# Side-chain recognition between a minibinder and CheD

The target was the probable chemoreceptor glutamine deamidase CheD from Verrucomicrobiota.

Target sequence: MPVPTQWVIAPPRKTVVVKVADAAASNDTGADLVTHSLGSCLGVTFYDPVAHVGGLLHVMLPDSSIDPARAHQNPCLFVDTGVVRLLQMFARVGGVAGRAVIKVAGGAQMLDEKGVFRIGERNVQALQRVLAAQSLRVSAWEVGGVISRTLRLNIATGEVTIQSPGQPPRRL

Starting minibinder sequence: DLKEKLEEFAKEIFDALLFDEKYGDLADIAYAFLEMIKEAKDEESLRDLYRHFKEVIRKYYKIYKQ

This is the structural model for those sequences.
Amino acid sequence: MPVPTQWVIAPPRKTVVVKVADAAASNDTGADLVTHSLGSCLGVTFYDPVAHVGGLLHVMLPDSSIDPARAHQNPCLFVDTGVVRLLQMFARVGGVAGRAVIKVAGGAQMLDEKGVFRIGERNVQALQRVLAAQSLRVSAWEVGGVISRTLRLNIATGEVTIQSPGQPPRRL
Amino acid sequence: DLKEKLEEFAKEIFDALLFDEKYGDLADIAYAFLEMIKEAKDEESLRDLYRHFKEVIRKYYKIYKQ
Repeated sequence: MPVPTQWVIAPPRKTVVVKVADAAASNDTGADLVTHSLGSCLGVTFYDPVAHVGGLLHVMLPDSSIDPARAHQNPCLFVDTGVVRLLQMFARVGGVAGRAVIKVAGGAQMLDEKGVFRIGERNVQALQRVLAAQSLRVSAWEVGGVISRTLRLNIATGEVTIQSPGQPPRRL
Repeated sequence: DLKEKLEEFAKEIFDALLFDEKYGDLADIAYAFLEMIKEAKDEESLRDLYRHFKEVIRKYYKIYKQ
């Protein structure tokens, strides 16, 4: 039976979904890392373009000091402990932090119209402090606003895309 | 003691809604509310924070509890 021409194209890409307060790292160039429903949470991507290694963290809260026991049980709940955890995972699969292109999405203020609590902003500020302490710099931000975001990292290319309800995907 | 009551209330909401995908943004705001309660210096500030937090809860219910 003849094989149709389109069967010689590359296999479909795999999707690894990262849930809230979780992280993934991968060196599988056939994979995407995806996280959904970024409201006030942050999605943080690391990508080593030399090693073709990516990481994605979906972090919820700025600082572990309020609940160290929960941070010990799940470091990805807090920015300060979650970034350290992502760096460890990234290194474990061959990523080099000093080469990483870092991109960030989220930090929206969906329910806080008057800006009283500013949890999204607090998350952004915490991330800036933690990355600066590691001598790491963010290449691109799409943060704030009153929108929900899906964040996708292509491990083969390092391309980061954002999609919000009712909008086409856009590159970060 | 108003401060202690509000801390207990905020902590209870935070603990109940943490990791619930449906309530994630409300849990995050409860966390911020708890931190701000701990830093508040007078009763007027506490009552102001509580009023704003109730407005957030009301908005959440309008958007998601239909």

All structures and binding effects described here were computed, not measured.

## Helix 1, the loop and the start of helix 2

The first round introduced K11E/F19Y into the binder. K11, in helix 1, had sat near the like-charged target R70, while F19, in the following loop, had rested against target A21 and L77. The pair was predicted to be affinity-enhancing and became the current lead. Y19 kept the A21 contact and hydrogen-bonded to target N74, whereas E11 had no steady partner. Relief of charge repulsion and the new hydrogen bond were both plausible contributors.

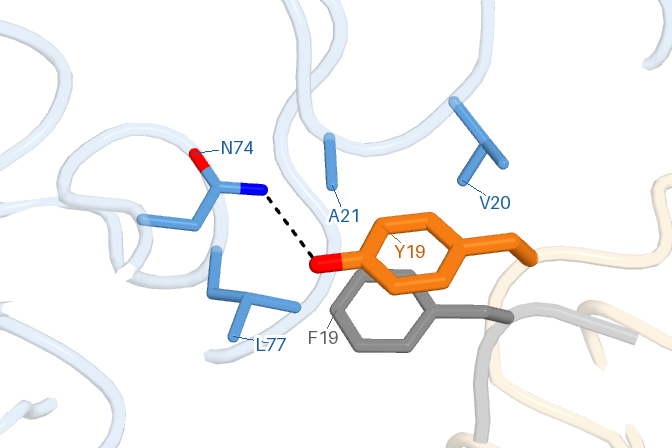
F19Y beside target A21, N74 and L77, with the old side chain gray, the new one orange and target residues blue. In every panel, a dashed line is a polar contact in that particular model; the text counts only contacts that most of the models share.

Round 2 tried D25N/M36A in helix 2. D25 had hydrogen-bonded to the backbone and side chain of target S40 and touched G39, M110 and L111; M36 had met target F117. The predicted consequence for complex formation was a loss, and the lead stood. N25 bonded only to the backbone of target G39, and A36 made no lasting contact. Losing either the S40 bonds or the methionine's reach could have been responsible.

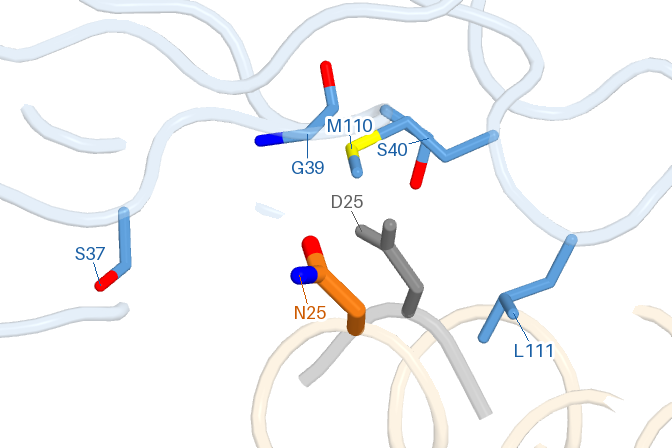
D25N with target G39, S40, M110 and L111.

In round 3, D15Y/E55P replaced acids that had formed salt bridges, D15 with target R70 and E55 with target K114. With these mutations, modelled binding was looser, and neither was kept. Y15 lay against R70 without pairing with its charge, and P55 had no stable partner. The missing bridges probably mattered, and proline, which lacks a backbone amide hydrogen, may also have disturbed helix 3.

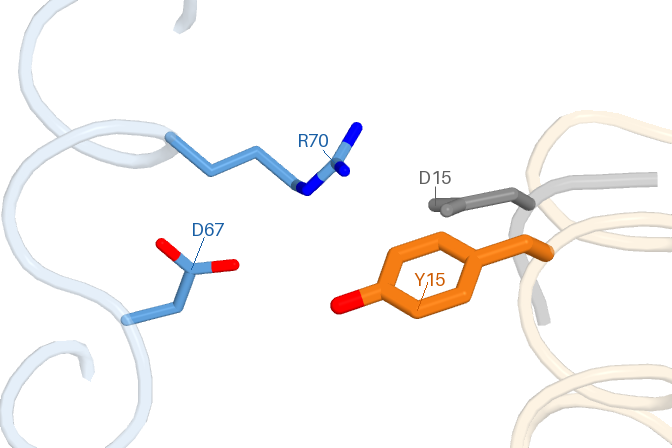
D15Y near target D67 and R70.

Round 4 combined F14D/E21W. F14, in helix 1, had leaned on target L61 and R70, and the loop residue E21 on target V20. Prediction classed the pair as strongly affinity-reducing, and it was dropped. D14 formed a salt bridge with R70, but W21 only grazed target V20 and S37, and binder Y19 lost its hold on target A21 and N74. A new charge pair apparently could not offset lost aromatic packing and a disturbed loop.

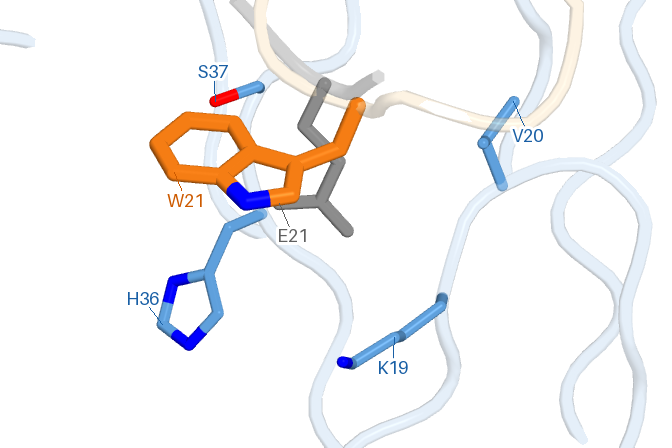
E21W among target K19, V20, H36 and S37.

## Helix 2 and the neighbouring loop

Round 5 made the single mutation I29N in helix 2, where isoleucine had contacted target L111 and F117. The computed effect on complex formation was a gain, so this became the current lead. N29 only skimmed target L111, D112, F117 and I119. Elsewhere, binder F14 reached target M60, and binder E21 left target V20 to hydrogen-bond with S37. The local contacts did not explain the gain, although a small shift in how the binder sat might have.

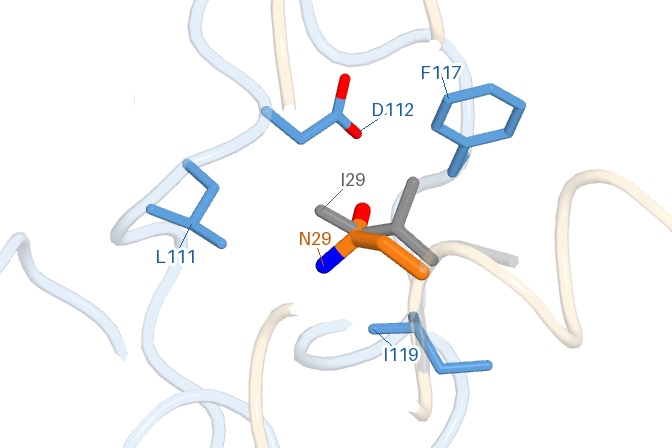
I29N with target L111, D112, F117 and I119.

Round 6 brought L18K/Y31F. The loop residue L18 had touched target M60, and Y31, in helix 2, had covered target L61 and I66. Introducing both gave much looser predicted binding, and the lead was retained. F31 kept those neighbours and added target F78. K18 still met M60 but placed a positive charge near target R70, while binder E21 lost its bond to target S37. Repulsion was a likely cause, though this round did not isolate it.

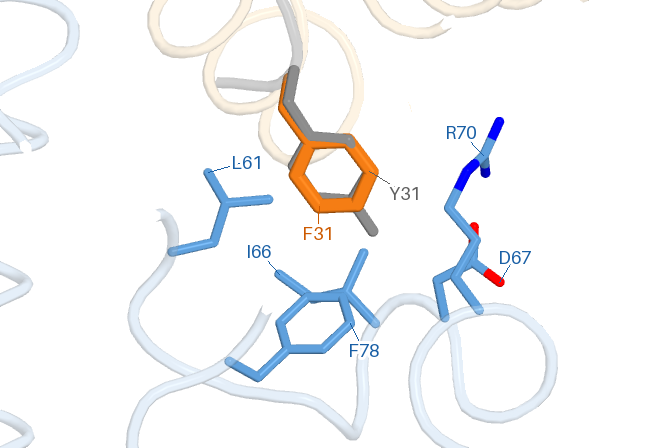
Y31F near target L61, I66, R70 and F78.

Round 7 tested E21Q/Y31F. E21 had lain against target H36 and S37, hydrogen-bonding to the latter, and Y31 against target L61 and I66. The combination was predicted to be affinity-reducing and was set aside. Q21 moved to target K19 and V20, bonding to the V20 backbone, while F31 kept the tyrosine's partners. Binder F14 also lost target M60, so the rearranged loop may have seated the binder less well.

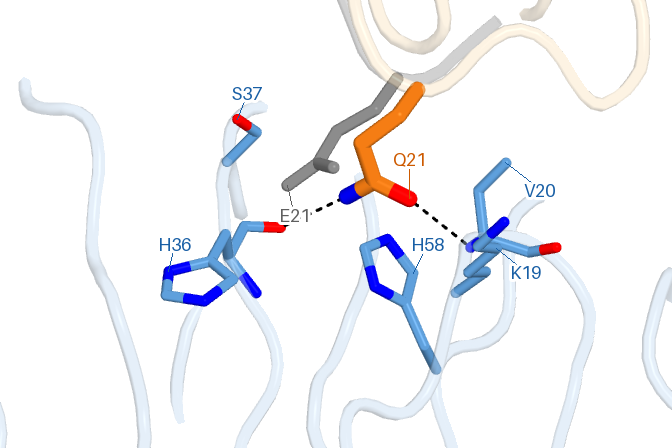
E21Q beside target K19, V20, H36 and S37.

In round 8, D25G/N29Q changed the aspartate bonded to target S40 and the asparagine lying lightly near target L111 and F117. The result was a large predicted loss in complex formation, leaving the lead unchanged. Q29 settled against L111, but G25 scarcely reached that residue and made no bonds to S40. This again suggested a need for the aspartate, although glycine's flexibility or the longer glutamine could have added to the cost.

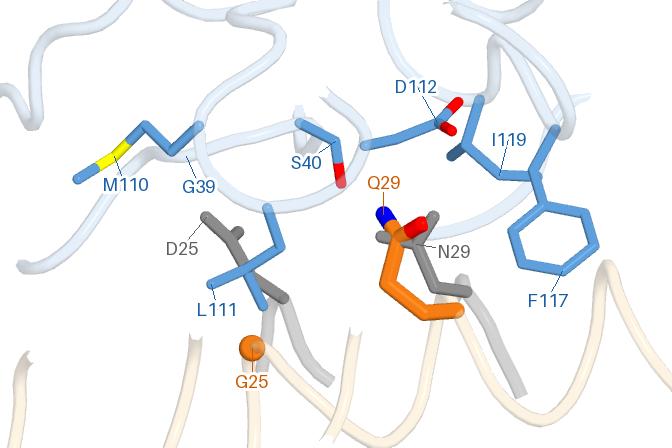
D25G/N29Q with target G39, S40, L111 and F117.

## Around target R70, S40 and M60

Round 9 introduced E11Y/L18Q. In the current lead, E11 had by then formed a salt bridge with target R70, and L18 lay against target M60. Modelled binding became much looser, and the pair was discarded. Y11 and Q18 touched the same respective partners, but the salt bridge was gone, as were the contacts of binder F14 with M60 and binder E21 with target S37. Proximity seemed a poor substitute for matching charge and hydrophobicity.

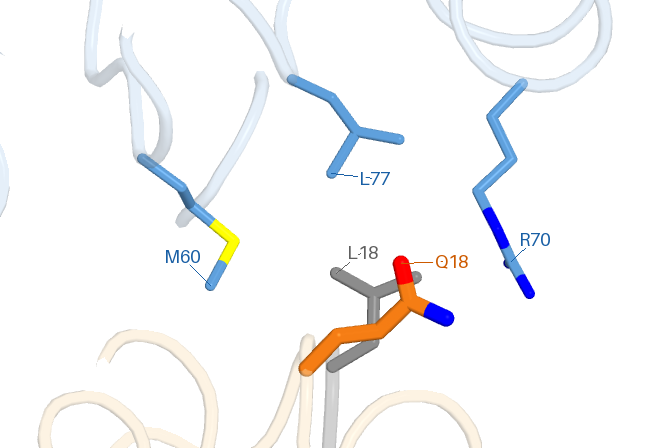
L18Q beside target M60, R70 and L77.

Round 10 paired D25Y/H52L. D25 had supplied the bonds to target S40, while H52, in helix 3, had rested on target V116 and F117. The prediction was strongly affinity-reducing, and neither mutation was retained. The binder could not be placed reliably on the target, so no new contacts could be read. A bulky ring may not have fitted beside S40, but H52L could also have contributed.

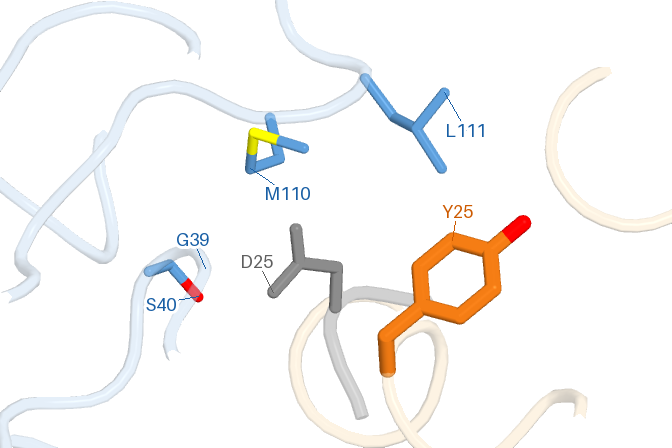
D25Y with target G39, S40, M110 and L111.

Round 11 altered the margins with A27M/Y64F. A27, in helix 2, had only brushed target M60, and Y64, in helix 3, had been similarly peripheral to target M110 and L111. Complex formation showed a predicted loss, so the lead stood. M27 engaged M60, while F64 had no steady contact. Binder F14 lost M60, and binder E21 shifted from target S37 to V20, suggesting that the added bulk may have displaced useful interactions.

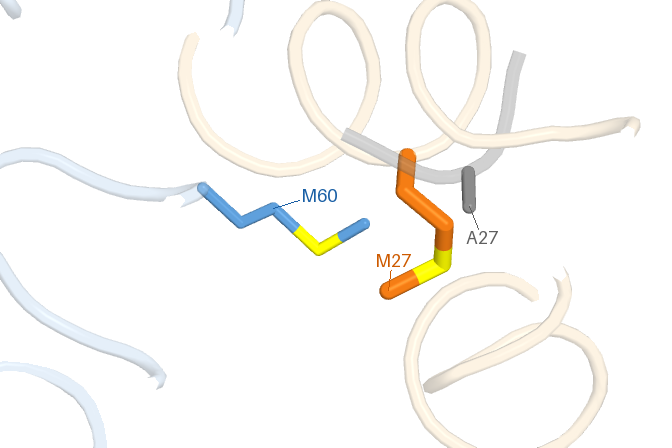
A27M next to target M60.

## The binder's tyrosines and loop

Round 12 examined Y31F alone, removing the hydroxyl from the ring that had covered target L61 and I66. Predicted binding held about steady, and the lead kept Y31. F31 preserved those contacts and added target D67 and F78. The hydroxyl therefore appeared dispensable, which pointed to L18K and E21Q as the likelier causes of the losses in rounds 6 and 7.

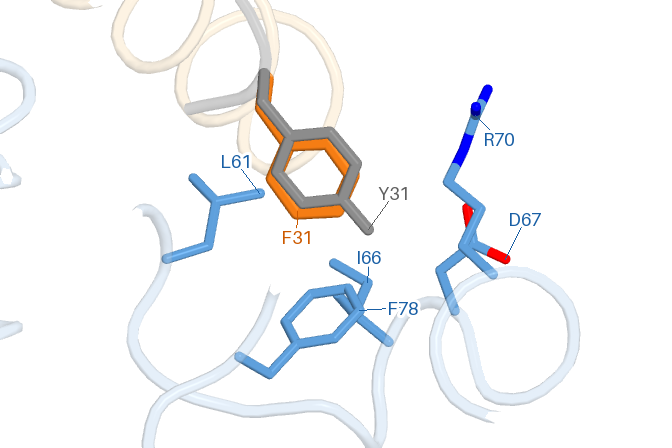
Y31F among target L61, I66, D67 and F78.

Round 13 made E11P/Y19F. E11 had paired with target R70, and Y19 had touched target A21 while hydrogen-bonding to N74. These mutations were computed to be strongly affinity-reducing and were not carried forward. Neither new residue held a consistent target contact. Phenylalanine lacked the hydroxyl for N74, and proline both removed a charge and probably strained helix 1; their shares of the loss could not be separated.

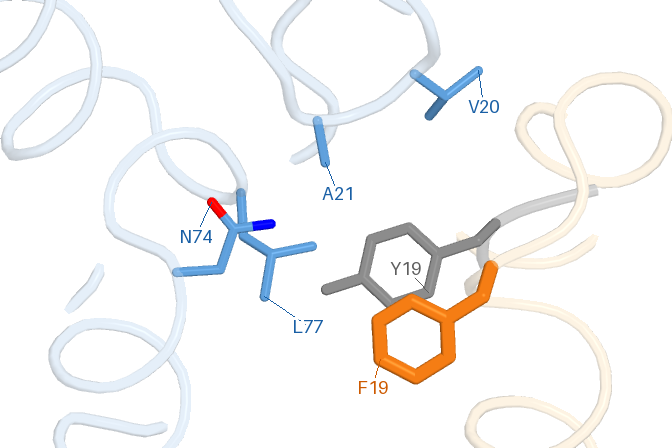
Y19F near target A21, N74 and L77.

Round 14 tried E21P/L49M. E21 had contacted target H36 and bonded to S37, whereas L49, in helix 3, had hardly reached target V116 and F117. The modelled consequence was a loss in complex formation, and the lead remained. M49 made firmer contact with V116, but P21 merely grazed S37. The missing polar side chain or a stiffened loop may have outweighed the added packing.

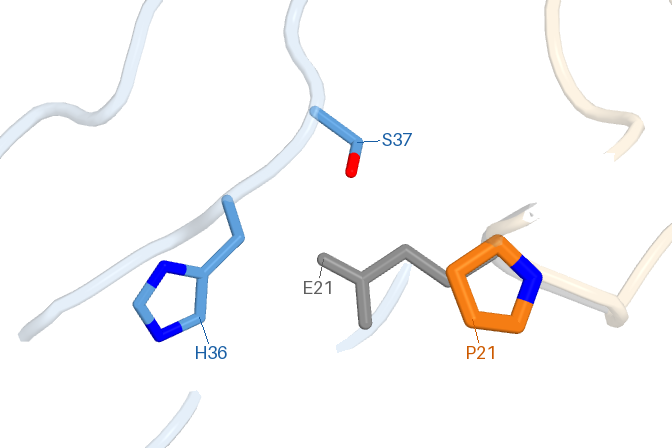
E21P beside target H36 and S37.

## Along the face of helix 2

Round 15 introduced G24A/D28A. G24 had made only glancing contact with target M60, while D28 had hydrogen-bonded to target S40 and lain against M60 and I119. With both alanines in place, predicted binding was tighter, and the variant became the current lead. A24 met target V20, A28 sat lightly near target S40, M60, L61 and I119, and binder F14 gained target L77. Replacing glycine may have steadied the helix, and removing a carboxylate from largely hydrophobic surroundings may have been worth the lost hydrogen bond.

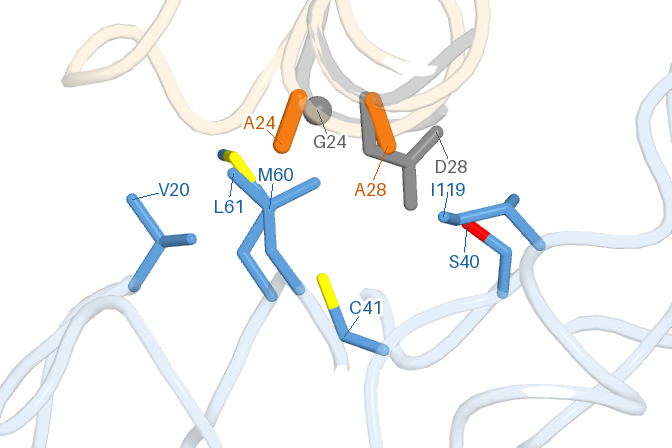
G24A/D28A with target V20, S40, M60, L61 and I119.

Round 16 made M36I, where methionine had spanned target V116 and F117. The mutation was predicted to be affinity-reducing and was not kept. I36 retained F117 but lost V116, probably because the shorter, branched side chain lacked methionine's flexible reach.

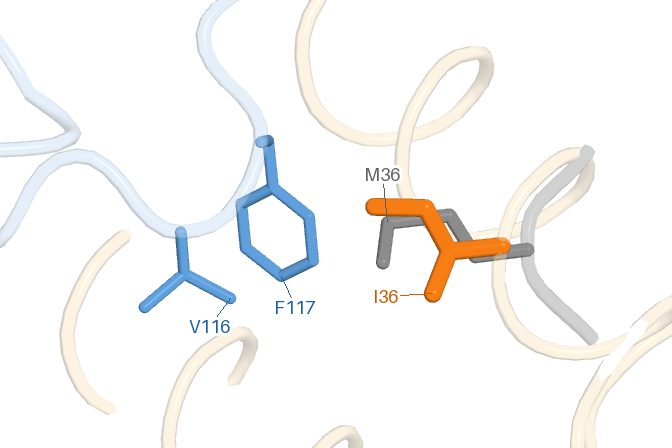
M36I beside target V116 and F117.

## The whole interface

The best design was the lead from round 15, carrying K11E/F19Y/G24A/D28A/I29N. It was predicted to bind far better than the starting minibinder, with a confidently modelled interface.

Final sequence: DLKEKLEEFAEEIFDALLYDEKYADLAANAYAFLEMIKEAKDEESLRDLYRHFKEVIRKYYKIYKQ

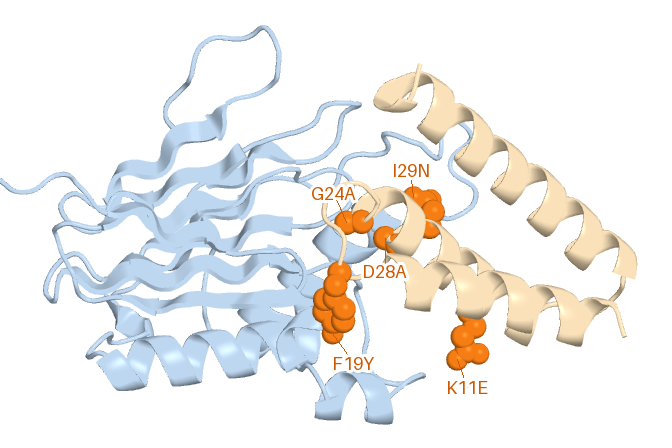
The final complex, with the target pale blue, the binder pale orange and side chains that differ from the start as orange spheres.

The predictions favored acids at binder positions 11 and 15, facing target R70, alongside hydrophobic F14 and L18 over target M60 and L77. They also favored a set of hydrogen-bonding side chains: Y19 for target N74, D25 for target S40 and glutamate at 21, although its bond to target S37 was not a steady feature of the final model. Every replacement of D25 or E21 accompanied a predicted loss, always alongside a second mutation.

Along helix 2, the preferred design had alanines at 24 and 28, asparagine rather than isoleucine at 29, an aromatic ring at 31 with or without its hydroxyl, and methionine at 36. Binder A32, F33, M36, H52, F53 and V56 surrounded target F117, while V56, K59 and Y60 covered target L111. Binder E35, E55 and K59 made salt bridges to target R122, K114 and E113, respectively, though many of these contacts were never tested.

On evidence drawn mostly from paired mutations, the predictions argued against positive charge near target R70, polar replacements at binder positions 14 and 18, added bulk at 25 or 27, and proline in place of the acids at 11, 21 and 55.